# Affinity Maturation of a Nanobody Against a HicA-Family Toxin

## The target, the starting design and the site

The target is a HicA-family toxin, the toxin component of an actinomycete toxin-antitoxin system; the sequence used may be a single domain of it. The binder is a nanobody of 122 residues. Both chains are numbered sequentially from their first residue, so binder positions do not follow an antibody numbering scheme.

Target sequence: MTKRKDLIKTLSKHAQDNGLNMRVTEGKNHTRIWIGDKYTTIPRHTEIPNQFAKAILKQIGIEP

Starting binder sequence: QVQLVESGGGSVQAGGSLRLSCAASGSISSFDMMGWYRQAPGKQRELVAAILSDGTLKYADFVKGRFTISRDNAKNTVYLQMNSLKPEDTAVYYCKAQEPLILGIYLLDKYWGQGTQVTVSS

Co-folded model of the target and the binder:
């Protein structure tokens, strides 16, 4: 399991390291995230299955 | 499998208008994001506009109110109305659709159309 807060920190560091804008918008069932021109969503659960977290990272262009 | 088919591209004079359409083979309400990207020769593909499943809109800064994204769920189609076109808008325009990530089912597919050429002459 991956903590939601740690995943968000990883995404934020990626945006910082690459000089990309990061925008976070809370939705009804998920959090919507733009990093530069790339879009992903994160469940609102405190803990996220590891495969799901890897998929989110891949959508943003972060390869494990 | 979902197919995205763009139409409406072509050649226009600067200041002209075009309306791009992107028809999906499946219901567009199942996508969390649909959008338009463009790629000019020798440049990276860049976001133009996106519409999210909740109706939220995102436009690139260079759009500056000239383009409008919209969707028609009954026709499974997303539109890009392009007004006040400039020569720098010349590019291949691609439609993109992105499914939501859902617990228990990891549908990470993102779909691209084949692109439609937009050429704006001086």
């Amino acid at each position: 399991m991956t903590k939601r807060k740690d995943l968000i920190k990883t995404l934020s560091k990626h945006a910082q390291d690459n000089g990309l804008n990061m925008r976070v918008t809370e939705g009804k069932n998920h959090t919507r995230i733009w990093i530069g021109d790339k879009y992903t969503t994160i469940p609102r659960h405190t803990e996220i299955p590891n495969q799901f977290a890897k998929a989110i990272l891949k959508q943003i262009g972060i390869e494990p | 499998q979902v197919q995205l088919v763009e139409s409406g591209g072509g050649s226009v004079q600067a200041g002209g208008s075009l309306r791009l359409s992107c028809a999906a083979s499946g219901s567009i309400s199942s996508f969390d994001m649909m959008g338009w990207y463009r790629q000019a020769p020798g440049k990276q593909r860049e976001l133009v506009a996106a519409i999210l499943s909740d109706g939220t809109l995102k436009y690139a800064d260079f759009v500056k109110g000239r383009f409008t994204i919209s969707r028609d769920n009954a026709k499974n189609t997303v539109y890009l109305q392009m007004n006040s076109l400039k020569p720098e808008d010349t590019a291949v325009y691609y439609c993109k659709a992105q499914e939501p990530l859902i617990l228990g089912i990891y549908l990470l597919d993102k779909y691209w159309g084949q692109g439609t050429q937009v050429t704006v002459s001086s």

All structures and all effects on binding described here are computed predictions; none has been measured.

The modelled site on the target has two parts. The first is a strand surface carrying R32, W34 and Y39, with D37 in a neighbouring loop. The second is a helix that presents F52, A55, I56 and Q59. In the starting design, CDR1 and CDR2 cover the strands: D32 and D54 form salt bridges with target R32, L52 packs against R32 and Y39, and K58 lies against W34. Framework residues Y37 and L47 hydrogen-bond to D37. CDR3 reaches the helix through L101, Y106 and L108. Each variant below is compared with the reference, meaning the best design so far.

## 1. L103→F with Y106→Q

Both mutations lie in CDR3. In the reference, L103 only grazes target F52, while Y106 packs against it. From what the model says, the pair likely has no effect on binding. The model does not place either new side chain with confidence, so the contacts cannot explain the result. The reference is unchanged.

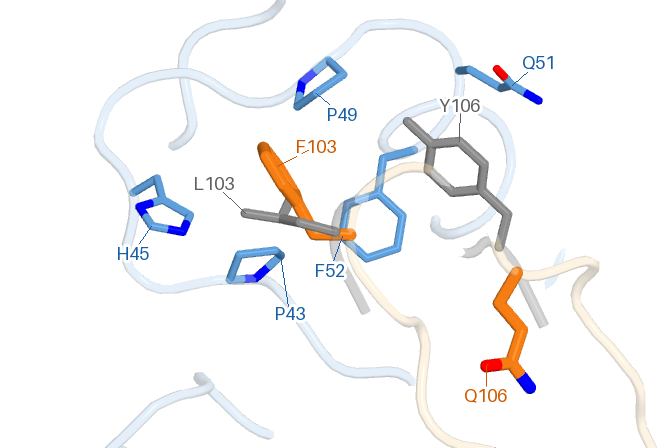
Close-up of L103→F and Y106→Q near target residues P43, H45, P49, Q51 and F52, with the old side chains in gray, the new ones in orange and the target's residues in blue. Here and below, any dashes link polar atoms that lie close in one sampled model; the text follows the consensus of the predictions, so the two can differ.

## 2. D54→Y, L101→Y and L103→I

D54, in CDR2, forms a salt bridge with target R32. In CDR3, L101 packs on F52 and I56, and L103 makes slight contact with F52. If the binder is given these three mutations, it will likely bind the target worse. No reliable pose emerges for the new residues. Tyrosine carries no negative charge to pair with R32, which may contribute, but the three changes are not separated. The reference stays as it was.

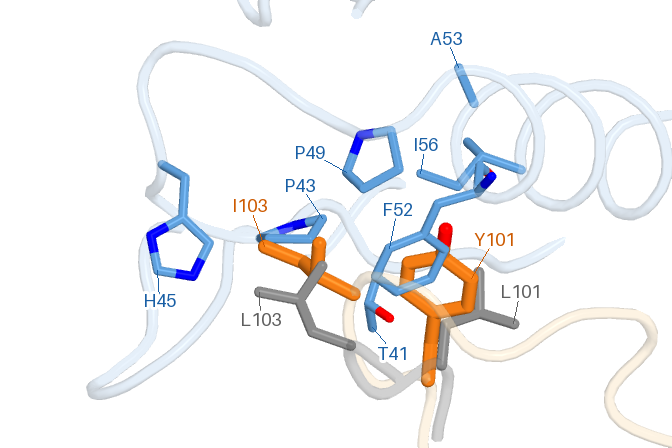
Close-up of L101→Y and L103→I, with the variant laid onto the earlier design's pose, near target residues T41, P43, H45, P49, F52, A53 and I56.

## 3. L103→V with Y106→L

The same two CDR3 positions as in the first variant change again: L103 with its marginal contact, and Y106 with its packing on F52. As a result of this pair, predicted affinity toward the target is neither gained nor lost. V103 now packs on P43, H45, P49 and F52, whereas L106 hardly meets F52. One hydrophobic contact may simply be traded for another. The reference is retained.

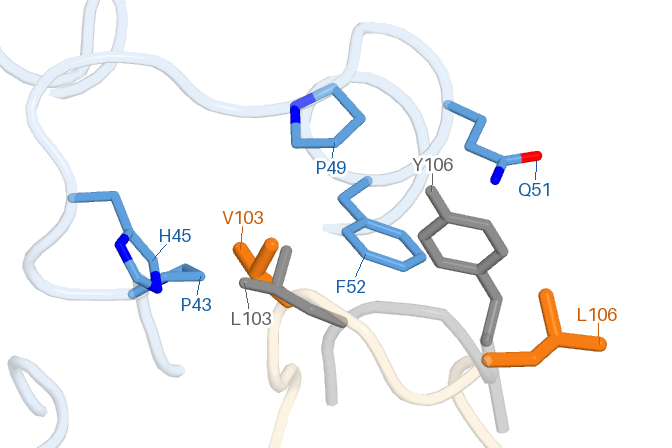
Close-up of L103→V and Y106→L near target residues P43, H45, P49, Q51 and F52.

## 4. K58→R with L103→P

K58, in CDR2, packs on target W34; L103, in CDR3, lightly touches F52. Introducing K58→R and L103→P into the binder raises its predicted affinity for the target. R58 packs on both R23 and W34 and hydrogen-bonds to the backbone of G36, although it also sits close to the like charge of R23. P103 has no lasting contact, and D32 loses its salt bridge with R32. Arginine's larger polar group probably offers more ways to engage this corner, but the contribution of P103 is not isolated. This variant becomes the reference.

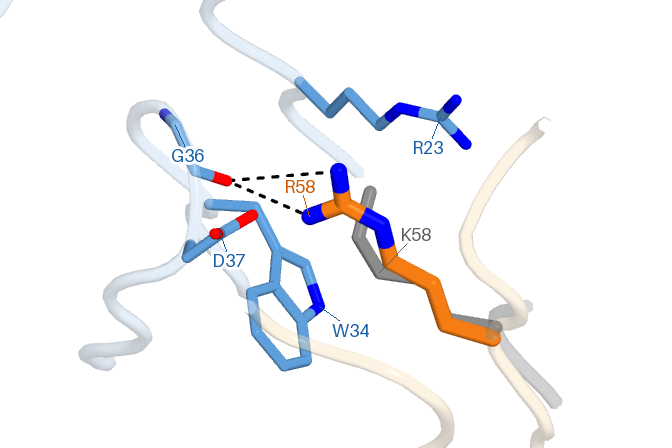
Close-up of K58→R near target residues R23, W34, G36 and D37.

## 5. D32→E with K110→S

D32, in CDR1, now only packs on target Y39, its salt bridge having gone in the previous step. K110, late in CDR3, has marginal contact with Q59. D32→E with K110→S on the target: probable improvement, according to the model. E32 forms a salt bridge with R32, hydrogen-bonds to Y39 and packs on Y39 and T41. S110 touches Q59 as little as lysine did, and M33 loses its packing on W34. Glutamate keeps the negative charge on a longer side chain, which plausibly helps it reach R32. This variant is carried forward as the reference.

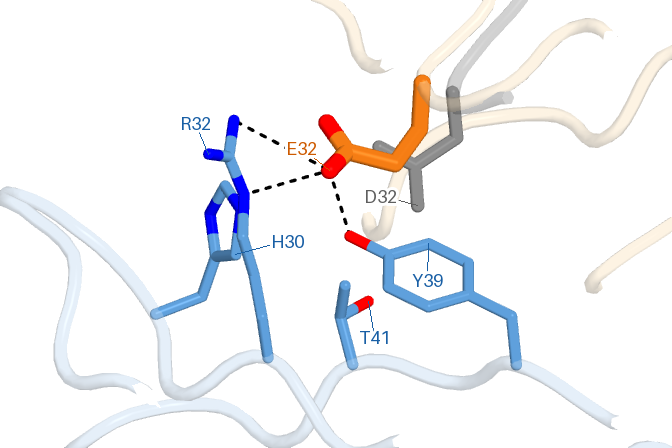
Close-up of D32→E near target residues H30, R32, Y39 and T41.

## 6. L101→M, Y106→D and S110→T

In the current reference, L101 packs on target residues T41, I42, P43 and F52, and Y106 on P49 and Q51, while S110 just reaches Q59. If I had to sum up these three CDR3 mutations in a word, it would be neutral, as far as the model can tell. M101 packs on P43, F52 and I56; D106 and T110 make only slight contact, with F52 and Q59 respectively. Methionine is also hydrophobic, which may be why it substitutes for leucine without much consequence. The reference does not change.

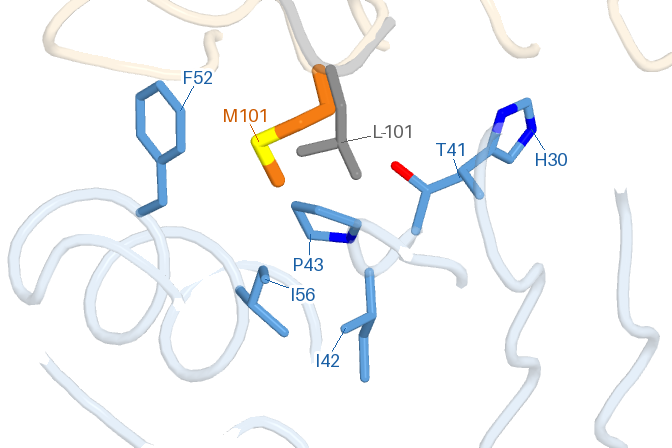
Close-up of L101→M near target residues H30, T41, I42, P43, F52 and I56.

## 7. L52→F with L108→M

L52, in CDR2, packs on target R32 and Y39. L108, in CDR3, packs on A55 and Q59 of the helix. From what the model says, this pair likely diminishes binding, and by a large margin. Neither new side chain has a confident position. The bulkier aromatic ring at 52 may fit poorly between strand and binder, but the two mutations are not tested apart. The reference is kept.

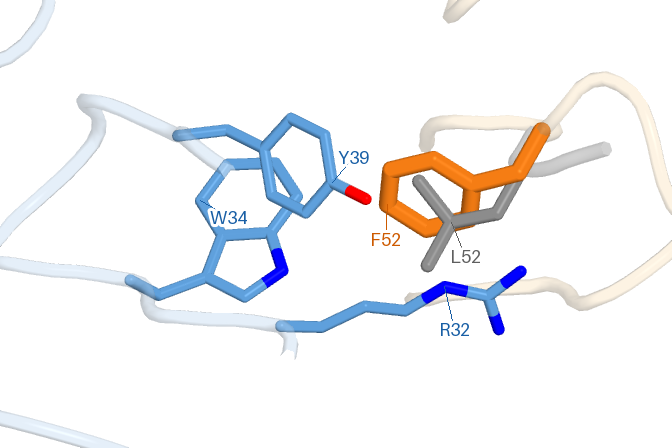
Close-up of L52→F near target residues R32, W34 and Y39.

## 8. E32→Y, M33→I and T56→Q

E32 holds the salt bridge with target R32 and also contacts Y39 and T41. Its CDR1 neighbour M33 packs on Y39, and T56, in CDR2, lightly touches R32. If the binder is given these three mutations, it will likely bind the target much worse. The model settles on no dependable pose for them. Tyrosine cannot replace glutamate's charge opposite R32, a probable part of the loss. The reference is unaltered.

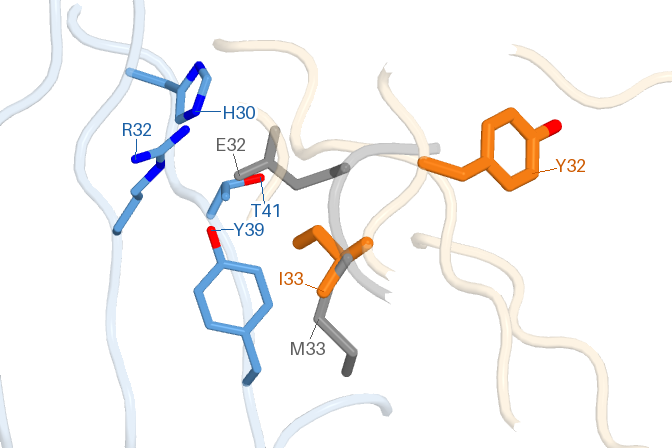
Close-up of E32→Y and M33→I, with the variant laid onto the earlier design's pose, near target residues H30, R32, Y39 and T41.

## 9. L52→Y, I105→Y and Y106→I

L52 packs on target R32 and Y39. In CDR3, I105 brushes F52 and Y106 packs on P49 and Q51. As a result of these mutations, much of the predicted affinity toward the target is lost. Again the new side chains are not placed confidently. Tyrosine at 52 is larger and more polar than leucine, which may disturb the packing there, though the CDR3 changes could also be responsible. The reference remains in place.

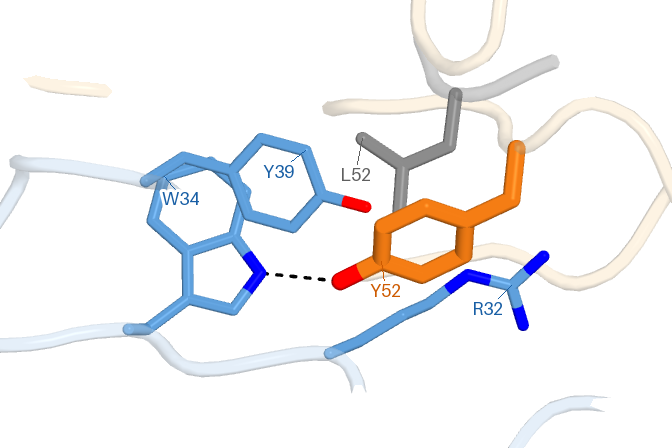
Close-up of L52→Y near target residues R32, W34 and Y39.

## 10. L101→A, I105→S and Y106→G

All three mutations shorten CDR3 side chains. L101 packs on target T41, I42, P43 and F52, Y106 on P49 and Q51, and I105 has only a slight contact with F52. Introducing the three into the binder raises its predicted affinity for the target. A101 packs on F52, A55 and I56, while S105 and G106 make no steady contact. Elsewhere, T56 gains a hydrogen bond to R32, and both D109 and the backbone of E99 gain one to Q59. Less bulk may let the loop settle against the helix. The variant becomes the reference.

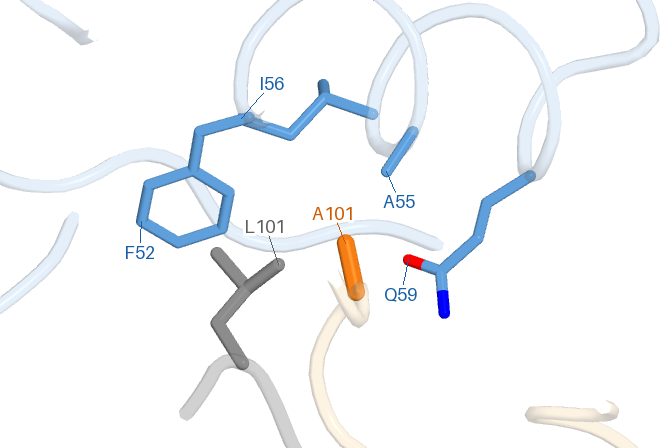
Close-up of L101→A, with the old binder laid onto the new pose, near target residues F52, A55, I56 and Q59.

## 11. D54→S with A101→P

D54 forms a salt bridge with target R32, and A101 packs on the helix at F52, A55 and I56. D54→S with A101→P on the target: probable impairment, by the model's estimate. S54 scarcely touches R32, and the pose shifts so that P101 packs on H30, T41, P43 and F52. S53 gains a hydrogen bond to R32, but T56 loses its own and L52 no longer packs there. Losing the negative charge beside R32 is a likely factor, not an isolated one. The reference stands.

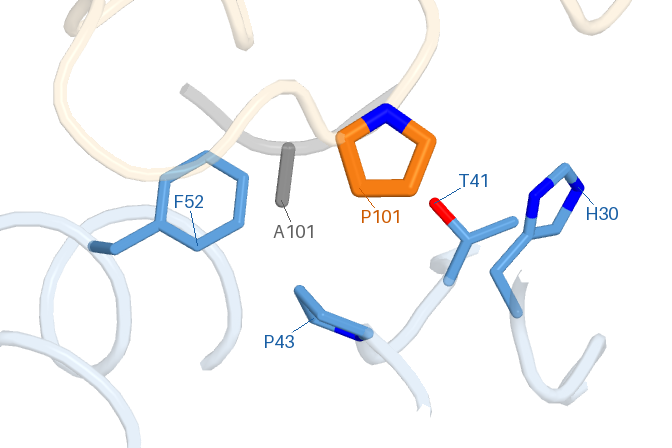
Close-up of A101→P, with the old binder laid onto the new pose, near target residues H30, T41, P43 and F52.

## 12. T56→V, E99→N, I102→F and D109→H

T56 hydrogen-bonds to target R32. E99, through its backbone, and D109 each hydrogen-bond to Q59, and I102 makes marginal contact with A55. If I had to sum up this set in a word, it would be better, on the model's prediction. N99 hydrogen-bonds to Q59, whereas V56 and H109 keep only slight contacts and F102 has none that lasts. E32 gains a hydrogen bond to H30, Y37 packs on D37, and L108 packs on F52; A101 loses its packing on A55 and I56. Asparagine's uncharged polar group suits glutamine, but the mixed contacts do not fully explain the gain. This variant is the new reference.

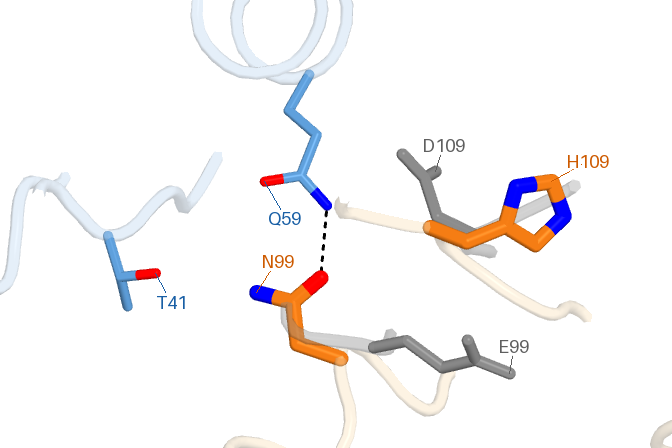
Close-up of D109→H and E99→N near target residues T41 and Q59.

## 13. S53→W, R58→V and P103→Y

S53 lightly touches target R32, R58 packs on W34 and hydrogen-bonds to the backbone of G36, and P103 has no steady contact. From what the model says, this set likely diminishes binding severely. V58 still packs on W34 but has lost the bond to G36, as expected of a side chain without a polar group. W53 and Y103 add no firm contact. The pose also shifts, and L108 loses F52 and I56. The reference is not replaced.

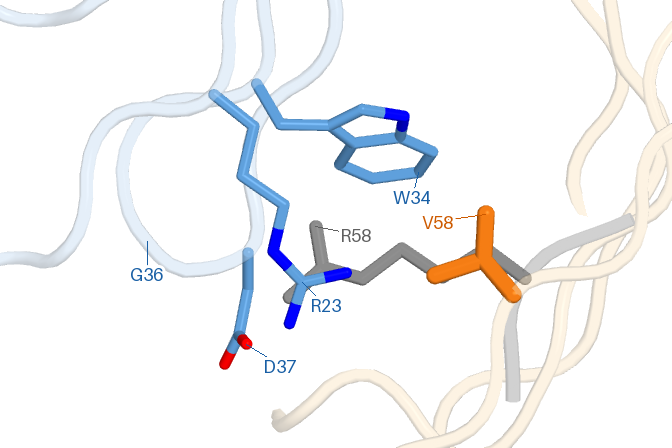
Close-up of R58→V near target residues R23, W34, G36 and D37.

## 14. R58→K with N99→E

R58 packs on target W34 and bonds to the backbone of G36; N99 hydrogen-bonds to Q59. If the binder is given R58→K and N99→E, it will likely bind the target far worse. K58 keeps W34, and the like charge near R23, but not the bond to G36. E99 has no steady contact. Lysine preserves the charge yet has a smaller polar group, so charge alone seems insufficient at 58. The reference is preserved.

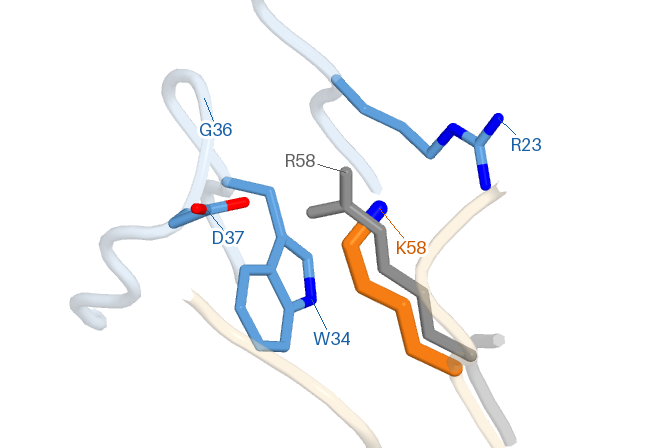
Close-up of R58→K near target residues R23, W34, G36 and D37.

## 15. R58→K with L108→F

R58 has the same contacts as before, and L108 packs on the target helix at F52, A55, I56 and Q59. As a result of this pair, predicted affinity toward the target is lost, and heavily. K58 packs on W34 alone. The pose shifts, F108 packs on H30 instead of the helix, and Y37 and Q98 lose their hydrogen bonds to the backbones of D37 and Y39. Phenylalanine's greater size may not fit where leucine did. The reference is retained.

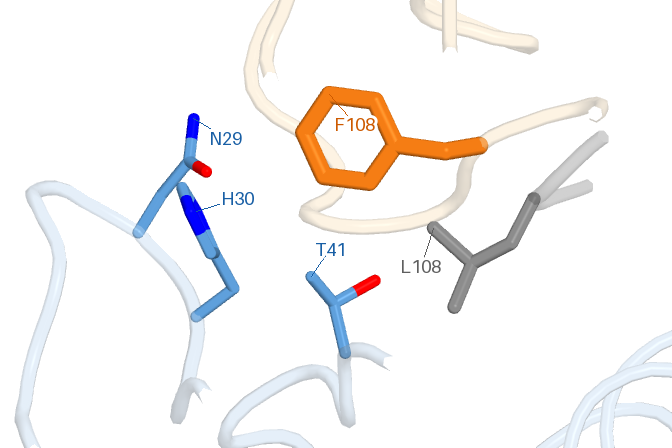
Close-up of L108→F, with the old binder laid onto the new pose, near target residues N29, H30 and T41.

## 16. N99→Q with S110→L

N99 hydrogen-bonds to target Q59, and S110 barely meets the same residue. Introducing N99→Q and S110→L into the binder lowers its predicted affinity for the target. Q99 has no steady contact, although L110 packs on Q59. L108 loses F52 and I56 and packs on Y39 instead. Glutamine has the same polar group as asparagine on a longer chain, so length may matter here. The reference remains the design from section 12.

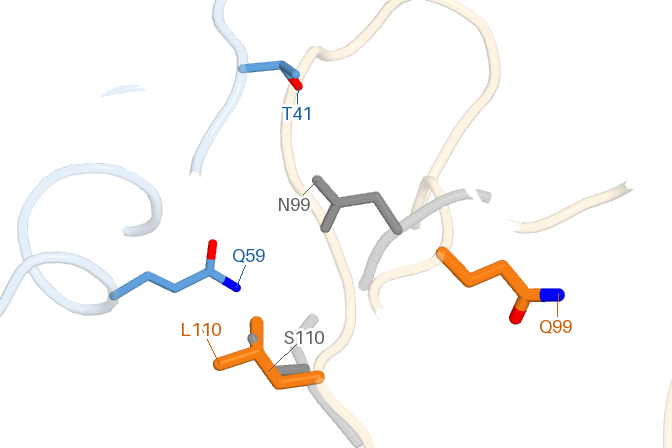
Close-up of S110→L and N99→Q near target residues T41 and Q59.

## The best design and what the target favors

The best design overall is the variant of section 12, predicted to bind far better than the starting design.

Best binder sequence: QVQLVESGGGSVQAGGSLRLSCAASGSISSFEMMGWYRQAPGKQRELVAAILSDGVLRYADFVKGRFTISRDNAKNTVYLQMNSLKPEDTAVYYCKAQNPAFPGSGLLHSYWGQGTQVTVSS

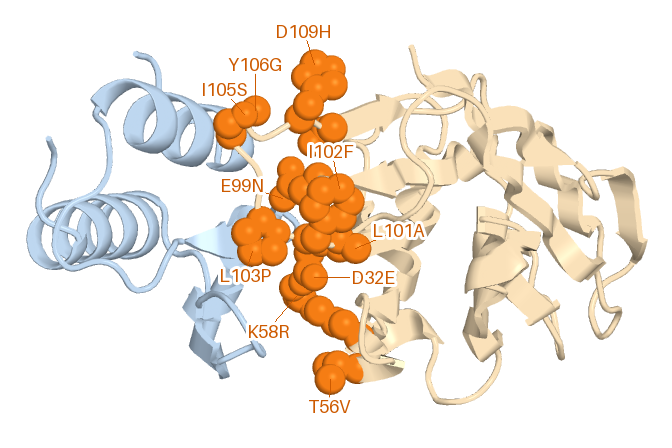
The whole final complex, with the target in pale blue, the binder in pale orange and the side chains that differ from the start as orange spheres.

The predictions favor a binder that meets the target's strands with charge and compact hydrophobic packing, and its helix with small or aliphatic side chains. Opposite target R32, positions 32 and 54 favor acids: glutamate at 32 accompanies a gain, and every variant that removes either acid is predicted to be worse. Position 52 favors leucine over phenylalanine or tyrosine, and 58 favors arginine over lysine or valine. At 33, 37, 47, 50 and 98, the original residues support the modelled contacts with W34, D37 and Y39.

Along the helix, leucine at 108 is favored over methionine or phenylalanine. Alanine at 101 arrives with a gain, while methionine in place of the earlier leucine is neutral. Asparagine at 99 suits Q59 better than glutamate or glutamine in the latest background. Positions 103, 105 and 106 need no strong contact of their own.

What to avoid, then, is losing the acids facing R32, adding aromatic bulk at 52 or 108, and giving up arginine at 58. Since all these mutations were modelled in combination, each lesson is a tendency rather than an isolated effect.